Q: The target is an AsnC family transcriptional regulator from Methanocella, with this sequence: MDSIDQTIIEKLSRDSRTHCTEIASELGVATSTVHKRVNQLYNDGVIEQFTIILDPKKTGMPLTTFIGINVDENYKAEIIAKLKSLKNVLEVYEILQPYDIFIKVRTSDMSELKDSVLRVLDNTDGVISSSSIITTIRHKERTCVLGDQ

The starting design is a 72-residue minibinder: MSILELLERGYSLTMHYDRKKGFRYEVKAPGKAPVLVQAKSNSLDIELVESLFRDVAEEGKVSDDFTIIERN

Folding the sequences together gives this model.
């Protein structure tokens, strides 16, 4: 990954609407070169996806919950696959302690948290226990580490 | 006051579920030690959880639907 690629990533990380023409002008290269590099970064998996970060309150999903889950080891792969399929589950991690699996969940209220995630966990073989930590305020959310930020 | 409003004011809620032990809730008011309770019900009752939140926030008595494990 060269300096052109690094500049593309930095610009898009700060504002994904940054035009290729603006990046190309800054780099002194053709716009088509930037476009090809963005496509290459995506095709190579350096850019994993293009997406947006939404304001949870303004989009009707004000409740963010982190859930630690302890599972029977023999069921872990199946449980992870199930969690990945749930639309309200935004992040799924395997961790060493104090849980086996750690997830980030976003819902409209406590009823949706119960019905979309907690009831599913209760009905899933191999789930031993869970601990749900409901967040108070989201102060920062970023998807990548930027250079000078 | 709703759960969301209490959370925005700095109160916190942790819900523990264990298949054998059922539900435990940890409620913390700003600047105070947590209150830990065991729910008598086997199921999540959102209205009772909201009432627990309000009772802790107002330093009121916790409902008989819970057994207090720890309160300071």
């Amino acid at each position: 990954m060269d300096s052109i690629d690094q500049t593309i990533i930095e610009k898009l990380s700060r504002d994904s609407r940054t035009h290729c023409t603006e990046i190309a002008s800054e780099l002194g290269v053709a716009t088509s070169t930037v476009h090809k590099r963005v496509n290459q970064l995506y095709n190579d998996g350096v850019i994993e996806q293009f997406t947006i970060i939404l304001d949870p309150k303004k989009t009707g999903m004000p409740l963010t919950t982190f859930i630690g889950i302890n599972v029977d080891e023999n069921y872990k792969a199946e449980i992870i696959a199930k969690l990945k399929s749930l639309k309200n589950v935004l992040e799924v991690y395997e961790i060493l302690q104090p849980y086996d699996i750690f997830i980030k969940v976003r819902t409209s209220d406590m009823s949706e948290l119960k019905d979309s995630v907690l009831r599913v966990l209760d009905n899933t073989d191999g789930v031993i226990s869970s601990s749900s930590i409901i967040t108070t305020i989201r102060h920062k959310e970023r998807t990548c580490v930027l250079g000078d930020q | 006051m709703s759960i969301l409003e209490l959370l925005e004011r700095g109160y916190s809620l942790t819900m523990h579920y264990d298949r054998k032990k059922g539900f435990r809730y940890e409620v913390k008011a700003p600047g105070k030690a947590p209150v830990l309770v065991q729910a008598k019900s086997n199921s999540l009752d959102i209205e009772l959880v909201e009432s627990l939140f309000r009772d802790v926030a107002e330093e009121g008595k916790v409902s008989d639907d819970f057994t207090i494990i720890e309160r300071n």

How does it sit on the target?

A: All structures and binding effects here are inferred by computation, not observed. The binder's first strand pairs with a target strand: Leu13, Met15, Tyr17 and the loop residue Arg19 form backbone hydrogen bonds with the target's Ile134, Ser132, Ser130 and Ile128. The first helix rests against target Pro62, Leu63, Ile134 and Thr136, and the second against target Met110 and Lys114.

Q: Take the binder substitutions Ile3 to Leu, Arg19 to Ile and Ile46 to Leu. Both isoleucines touch target Met110, and Ile46 also meets Lys114. Arg19 forms a salt bridge with target Asp122 and hydrogen-bonds to the nearby backbone. Does binding improve or worsen?

A: It is predicted to worsen greatly, and no reliable binding mode emerges. Losing arginine's polar contacts is a plausible cause, though the substitutions cannot be separated.

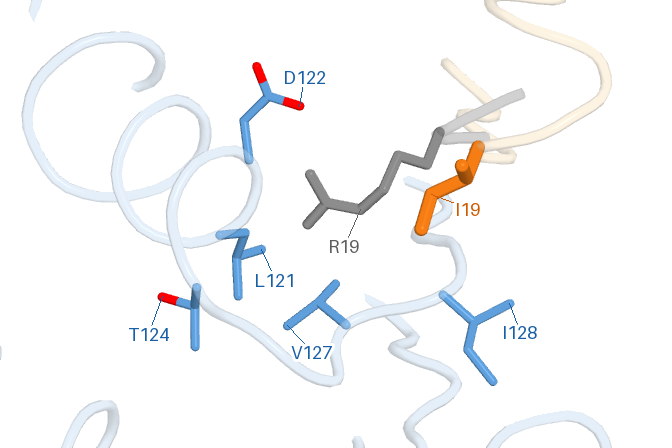
Arg19 to Ile, with the old side chain gray, the new one orange, and target residues including Asp122 and Ile128 blue. In every panel, a dashed line is a polar contact in that particular model; the text follows the consensus of the predictions, so the two can differ.

Q: Binder Glu8 forms a salt bridge with target Lys57, as Arg19 does with Asp122. Is binding preserved, improved or reduced following Glu8 to Ile and Arg19 to Tyr?

A: Reduced, in the prediction. Ile8 only grazes target Thr136, while Tyr19 lies against Ile128 and keeps that backbone bond. The missing salt bridges probably explain the drop.

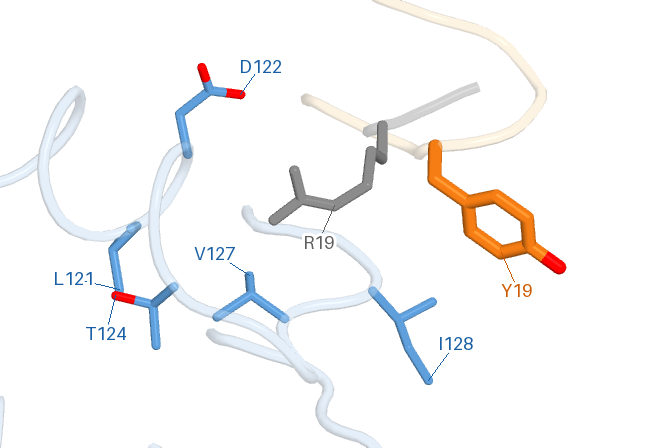
Arg19 to Tyr, beside target Asp122, Val127 and Ile128.

Q: Leu4 touches target Pro62 and Leu63, Leu7 touches Ile134 and Thr136, and Arg19 holds Asp122. Would a mutant with Leu4 to Phe, Leu7 to Gln and Arg19 to His beat the starting design?

A: Probably not; it is expected to fall far short, with no dependable placement on the target. Disturbing nonpolar packing and the arginine's bonds together may be too much.

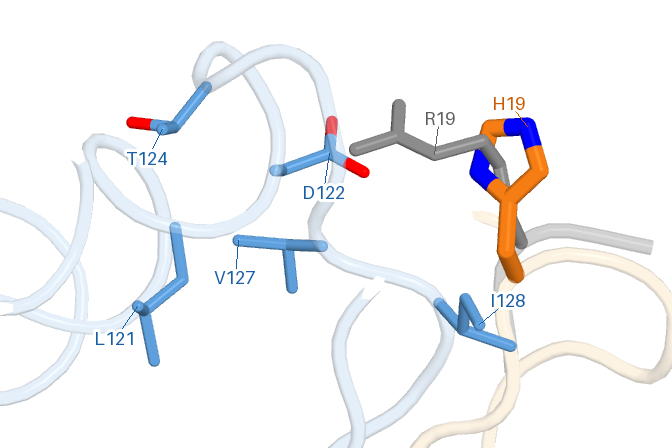
Arg19 to His, near target Asp122, Thr124 and Ile128.

Q: Tyr17 hydrogen-bonds to target Asp122 and pairs with the Ser130 backbone. Does Tyr17 to Phe help or hurt?

A: It improves predicted binding, and this mutant becomes the baseline for comparison. Phe17 keeps the backbone pairing and loses the bond to Asp122, while binder Arg19 gains contact with target Ile128. Perhaps the hydroxyl crowds an aspartate that the arginine already engages.

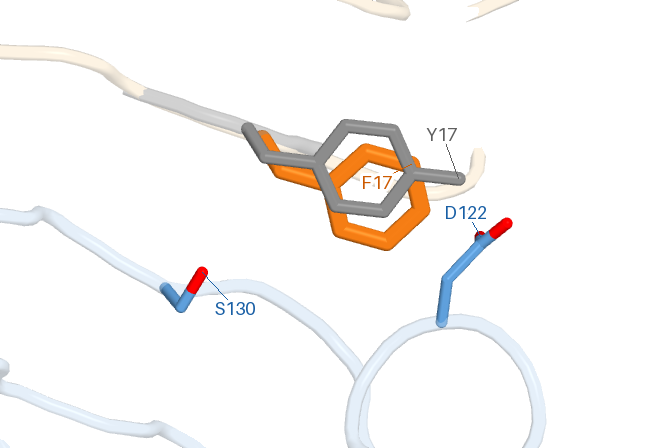
Tyr17 to Phe, with target Asp122 and Ser130.

Q: Thr14 brushes target Ser132 and Ile133, Met15 rests on Met110 and Ser132, and Arg19 bridges to Asp122. How does binding fare following Thr14 to Phe, Met15 to Tyr and Arg19 to Ser?

A: Predicted binding is sharply reduced, and the complex is uncertain. The rings may crowd the paired strands, and serine lacks arginine's reach and charge.

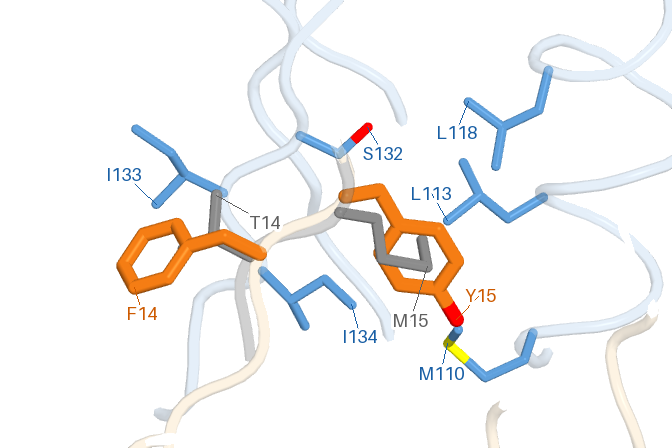
Met15 to Tyr and Thr14 to Phe, near target Met110, Ser132 and Ile133.

Q: Thr14 skims target Ser132 and Ile133, and Phe17 pairs with Ser130. Would Thr14 to Asn with Phe17 to Tyr outdo the baseline?

A: Probably not; it is computed to be far weaker. Asn14 makes the same light contacts, Tyr17 bonds to target Asp122 again, and Arg19 loses its packing against target Ile128. Restoring the hydroxyl presumably undoes the earlier gain, and asparagine, a poor strand former, may add to the cost.

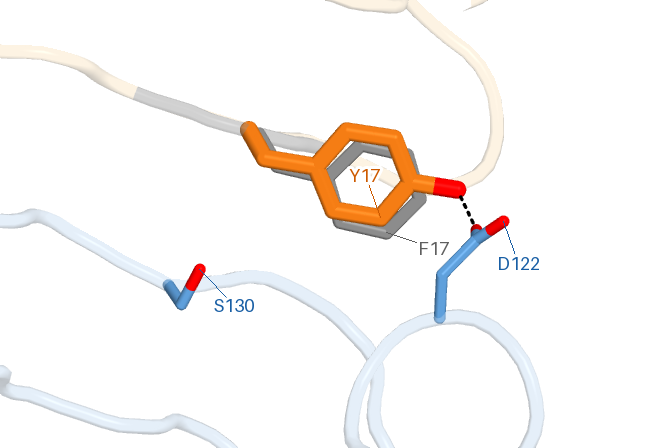
Phe17 to Tyr, with target Asp122 and Ser130.

Q: Leu7 lies against target Ile134 and Thr136. Does Leu7 to Lys alone improve or worsen binding?

A: It worsens modelled binding severely, leaving no convincing arrangement of the two chains. This largely nonpolar contact probably cannot accommodate a charge.

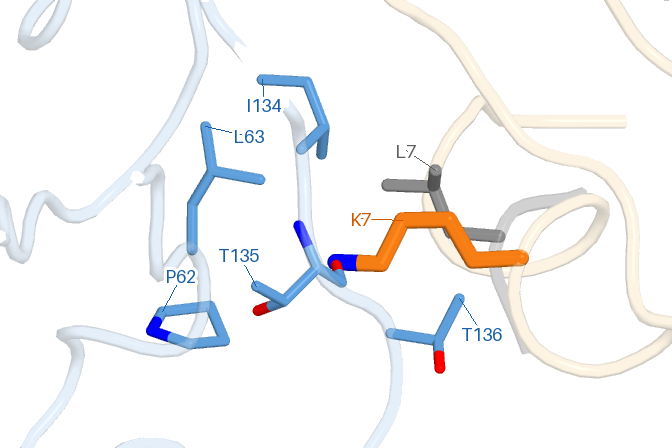
Leu7 to Lys, among target Pro62, Leu63, Ile134 and Thr136.

Q: Besides its salt bridge, Arg19 bonds to the target backbone at Asp122, Thr124 and Val127. Is binding preserved following Arg19 to Ala?

A: No, it is predicted to decline. Ala19 retains only the backbone bond to target Ile128. As a lone substitution, this suggests that the arginine side chain itself matters.

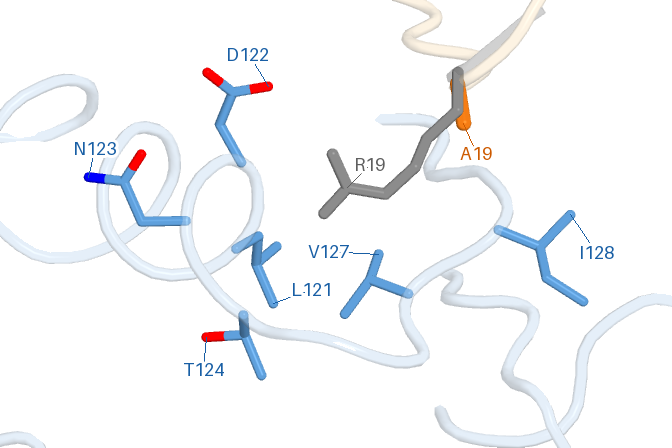
Arg19 to Ala, beside target Asp122, Thr124, Val127 and Ile128.

Q: His16 hydrogen-bonds to target Ser131, and Ile46 sits against Met110 and Lys114. If built, would a mutant with His16 to Asn and Ile46 to Asp beat the baseline?

A: It is expected to fall well behind, and its position on the target is unresolved. A carboxylate against methionine is a likely liability, although Asn16 could contribute.

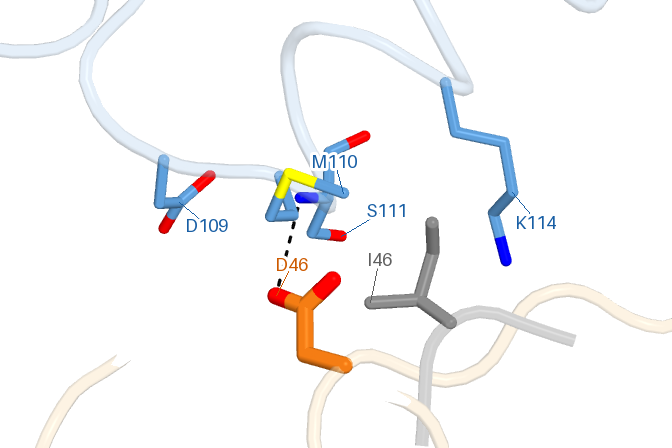
Ile46 to Asp, near target Met110, Ser111 and Lys114.

Q: Met15 contacts target Met110 and Ser132. Does Met15 to Lys strengthen or weaken binding?

A: It weakens predicted binding drastically, and no trustworthy complex results. Lysine is similar in length, so the likely problem is burying its charge.

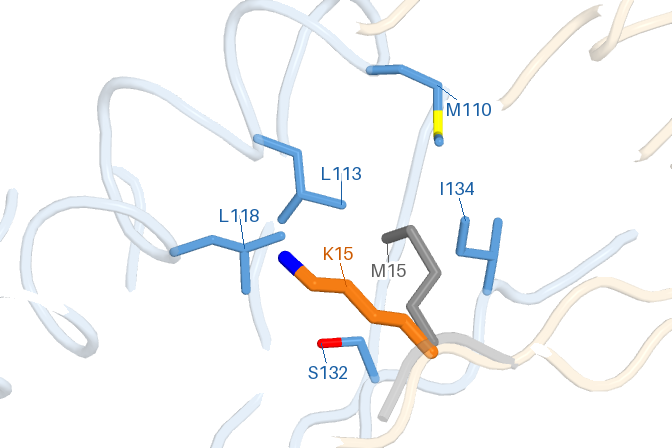
Met15 to Lys, laid onto the earlier design's pose, with target Met110, Ser132 and Ile134.

Q: Glu8 pairs with target Lys57, Arg19 with Asp122, and Ile46 touches Met110 and Lys114. Is binding preserved, improved or reduced following Glu8 to Asp, Arg19 to Tyr and Ile46 to Met?

A: Greatly reduced, as modelled. Asp8 and Met46 keep those partners, but Tyr19 holds only the backbone of target Ile128. Losing arginine probably contributes, though the contacts do not explain so large a drop.

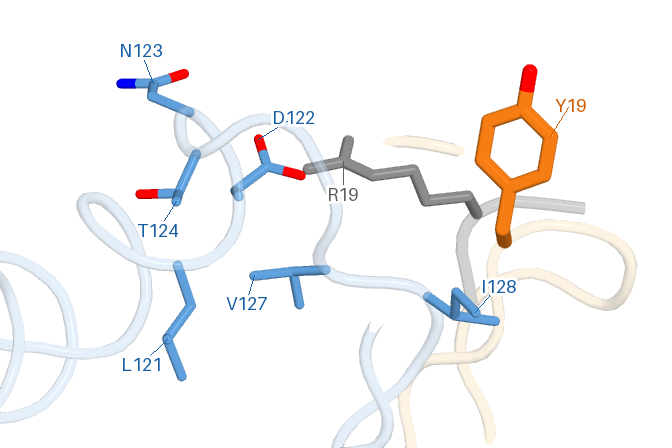
Arg19 to Tyr, with target Asp122, Asn123 and Ile128.

Q: Leu44 touches target Lys114 and Leu118, Leu7 covers Ile134, and Arg19 engages Asp122. Would Leu7 to Asp, Arg19 to Tyr and Leu44 to Ala surpass the baseline?

A: Probably not; the prediction is far poorer and gives no settled docking. Charge at position 7 is again suspect, alongside the lost arginine and a smaller side chain at 44.

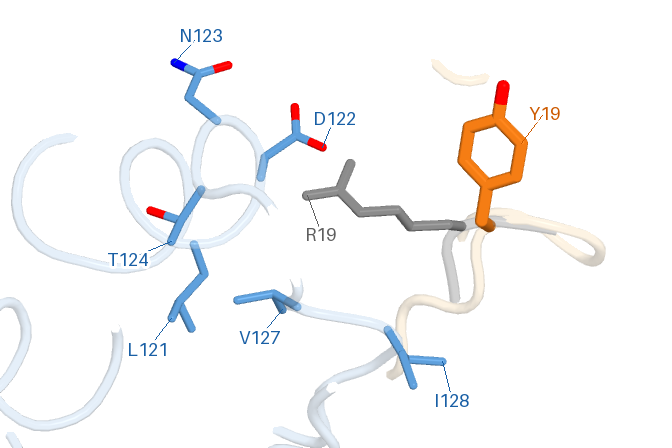
Arg19 to Tyr, laid onto the earlier design's pose, near target Asp122 and Ile128.

Q: In the baseline, Leu4 touches only target Pro62, and Ser12 has no consistent partner. Do Leu4 to Ile and Ser12 to Gly improve or worsen binding?

A: They improve it in the prediction, and both join Phe17 in the baseline. Ile4 reaches target Leu63 as well as Pro62, and Gly12 grazes Thr136. A snugger helix may be responsible, but neither substitution is tested alone.

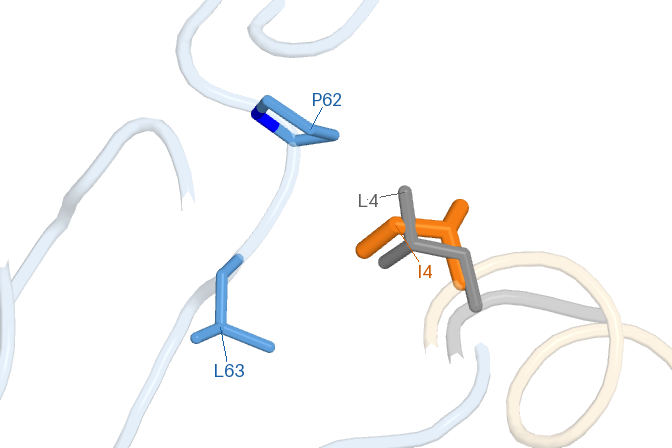
Leu4 to Ile, with target Pro62 and Leu63.

Q: Leu13 rests on target Met110 and Ile134, Phe17 pairs with Ser130, and Arg19 binds around Asp122. Is binding preserved following Leu13 to Phe, Phe17 to Leu and Arg19 to Glu?

A: No, computed binding is reduced. The strand pairing survives and Leu17 meets target Leu118, but Phe13 loses packing against Ile134 and Glu19 lacks arginine's side-chain bonds. Glutamate may also repel target Asp122.

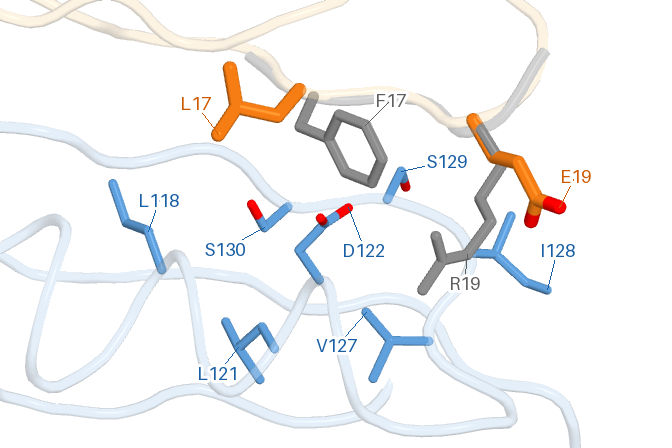
Arg19 to Glu and Phe17 to Leu, near target Leu118, Asp122 and Ser130.

Q: Thr14 now leans on target Ile133, while Ser43 makes no lasting contact. Would Thr14 to Ile with Ser43 to Lys beat the baseline?

A: Probably not; they are predicted to be about even, so neither substitution is kept. Ile14 touches the same target residue and Lys43 finds no partner, which fits a neutral result.

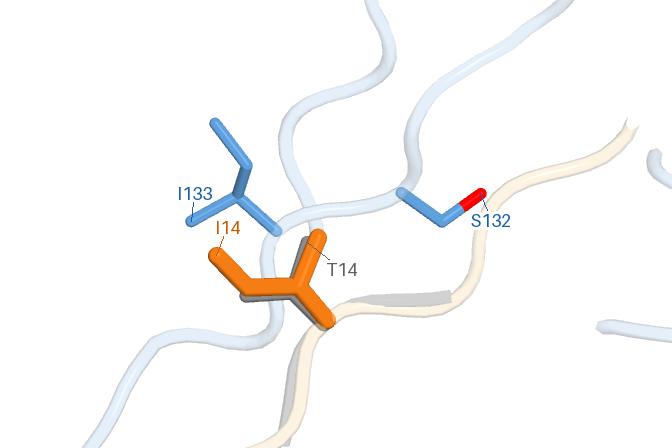
Thr14 to Ile, beside target Ser132 and Ile133.

Q: Tyr11 brushes target Thr136, Asp18 touches Ser129, and Ile46 meets Met110 and Lys114. Do Tyr11 to Gln, Asp18 to Tyr and Ile46 to Asn help or hurt?

A: They hurt predicted binding badly. Gln11 and Tyr18 make only glancing contacts, and Asn46 trades target Lys114 for Ser111. Binder Phe17 now touches target Asp122, while Arg19 loses its salt bridge and Leu13 and Thr14 lose some packing. The disturbance appears to spread across the interface.

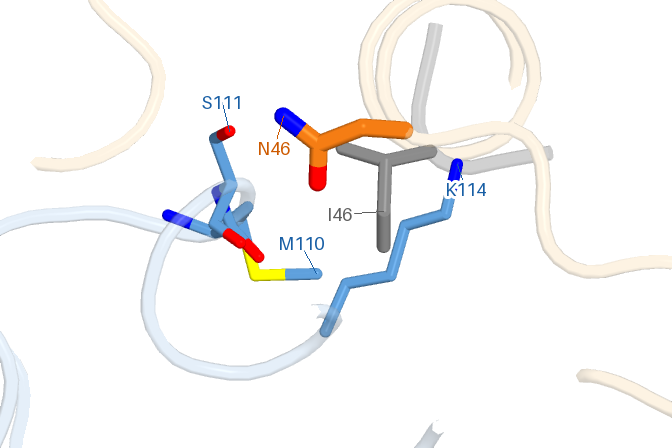
Ile46 to Asn, with target Met110, Ser111 and Lys114.

Q: Thr14 contacts target Ile133, whereas binder Phe23 and Glu58 have no regular target partner. Is binding preserved, improved or reduced following Thr14 to Ile, Phe23 to His and Glu58 to Leu?

A: Improved, by prediction, and all three are kept. Ile14 still meets target Ile133, His23 and Leu58 remain without partners, and Met15 loses packing against target Ser132. These contacts do not explain the gain.

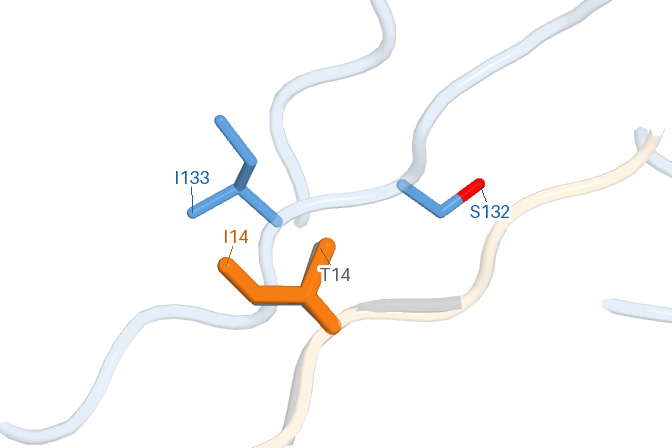
Thr14 to Ile, with target Ser132 and Ile133.

Q: Which design is best overall?

A: The one carrying Leu4 to Ile, Ser12 to Gly, Thr14 to Ile, Tyr17 to Phe, Phe23 to His and Glu58 to Leu. It is predicted to bind far better than the start, with a confidently modelled interface: MSIIELLERGYGLIMHFDRKKGHRYEVKAPGKAPVLVQAKSNSLDIELVESLFRDVALEGKVSDDFTIIERN

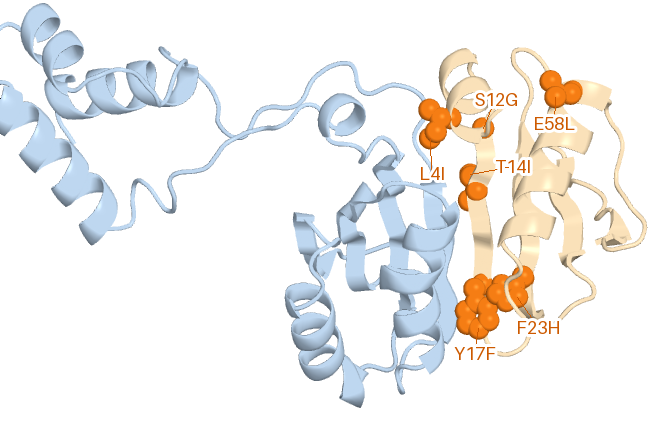
The final complex, with the target pale blue, the binder pale orange, and side chains that differ from the start as orange spheres.

Q: What does this target want from a binder?

A: The predictions favor a strand paired along target Ile128 to Ile134, ending in Arg19, which engages target Asp122 and the surrounding backbone. At binder position 17, they prefer phenylalanine to tyrosine.

They also favor nonpolar side chains around that strand: Ile4 against target Pro62 and Leu63, Leu7 and Leu13 against Ile134, Met15 and Ile46 against Met110, and Leu44 against Lys114 and Leu118. Binder Glu8 and His16 add polar contacts with target Lys57 and Ser131, though their individual value is untested.

The clearest things to avoid are lysine at binder position 7 or 15 and losing Arg19. Polar residues at position 46 also look unfavorable, but that evidence comes only from combined substitutions.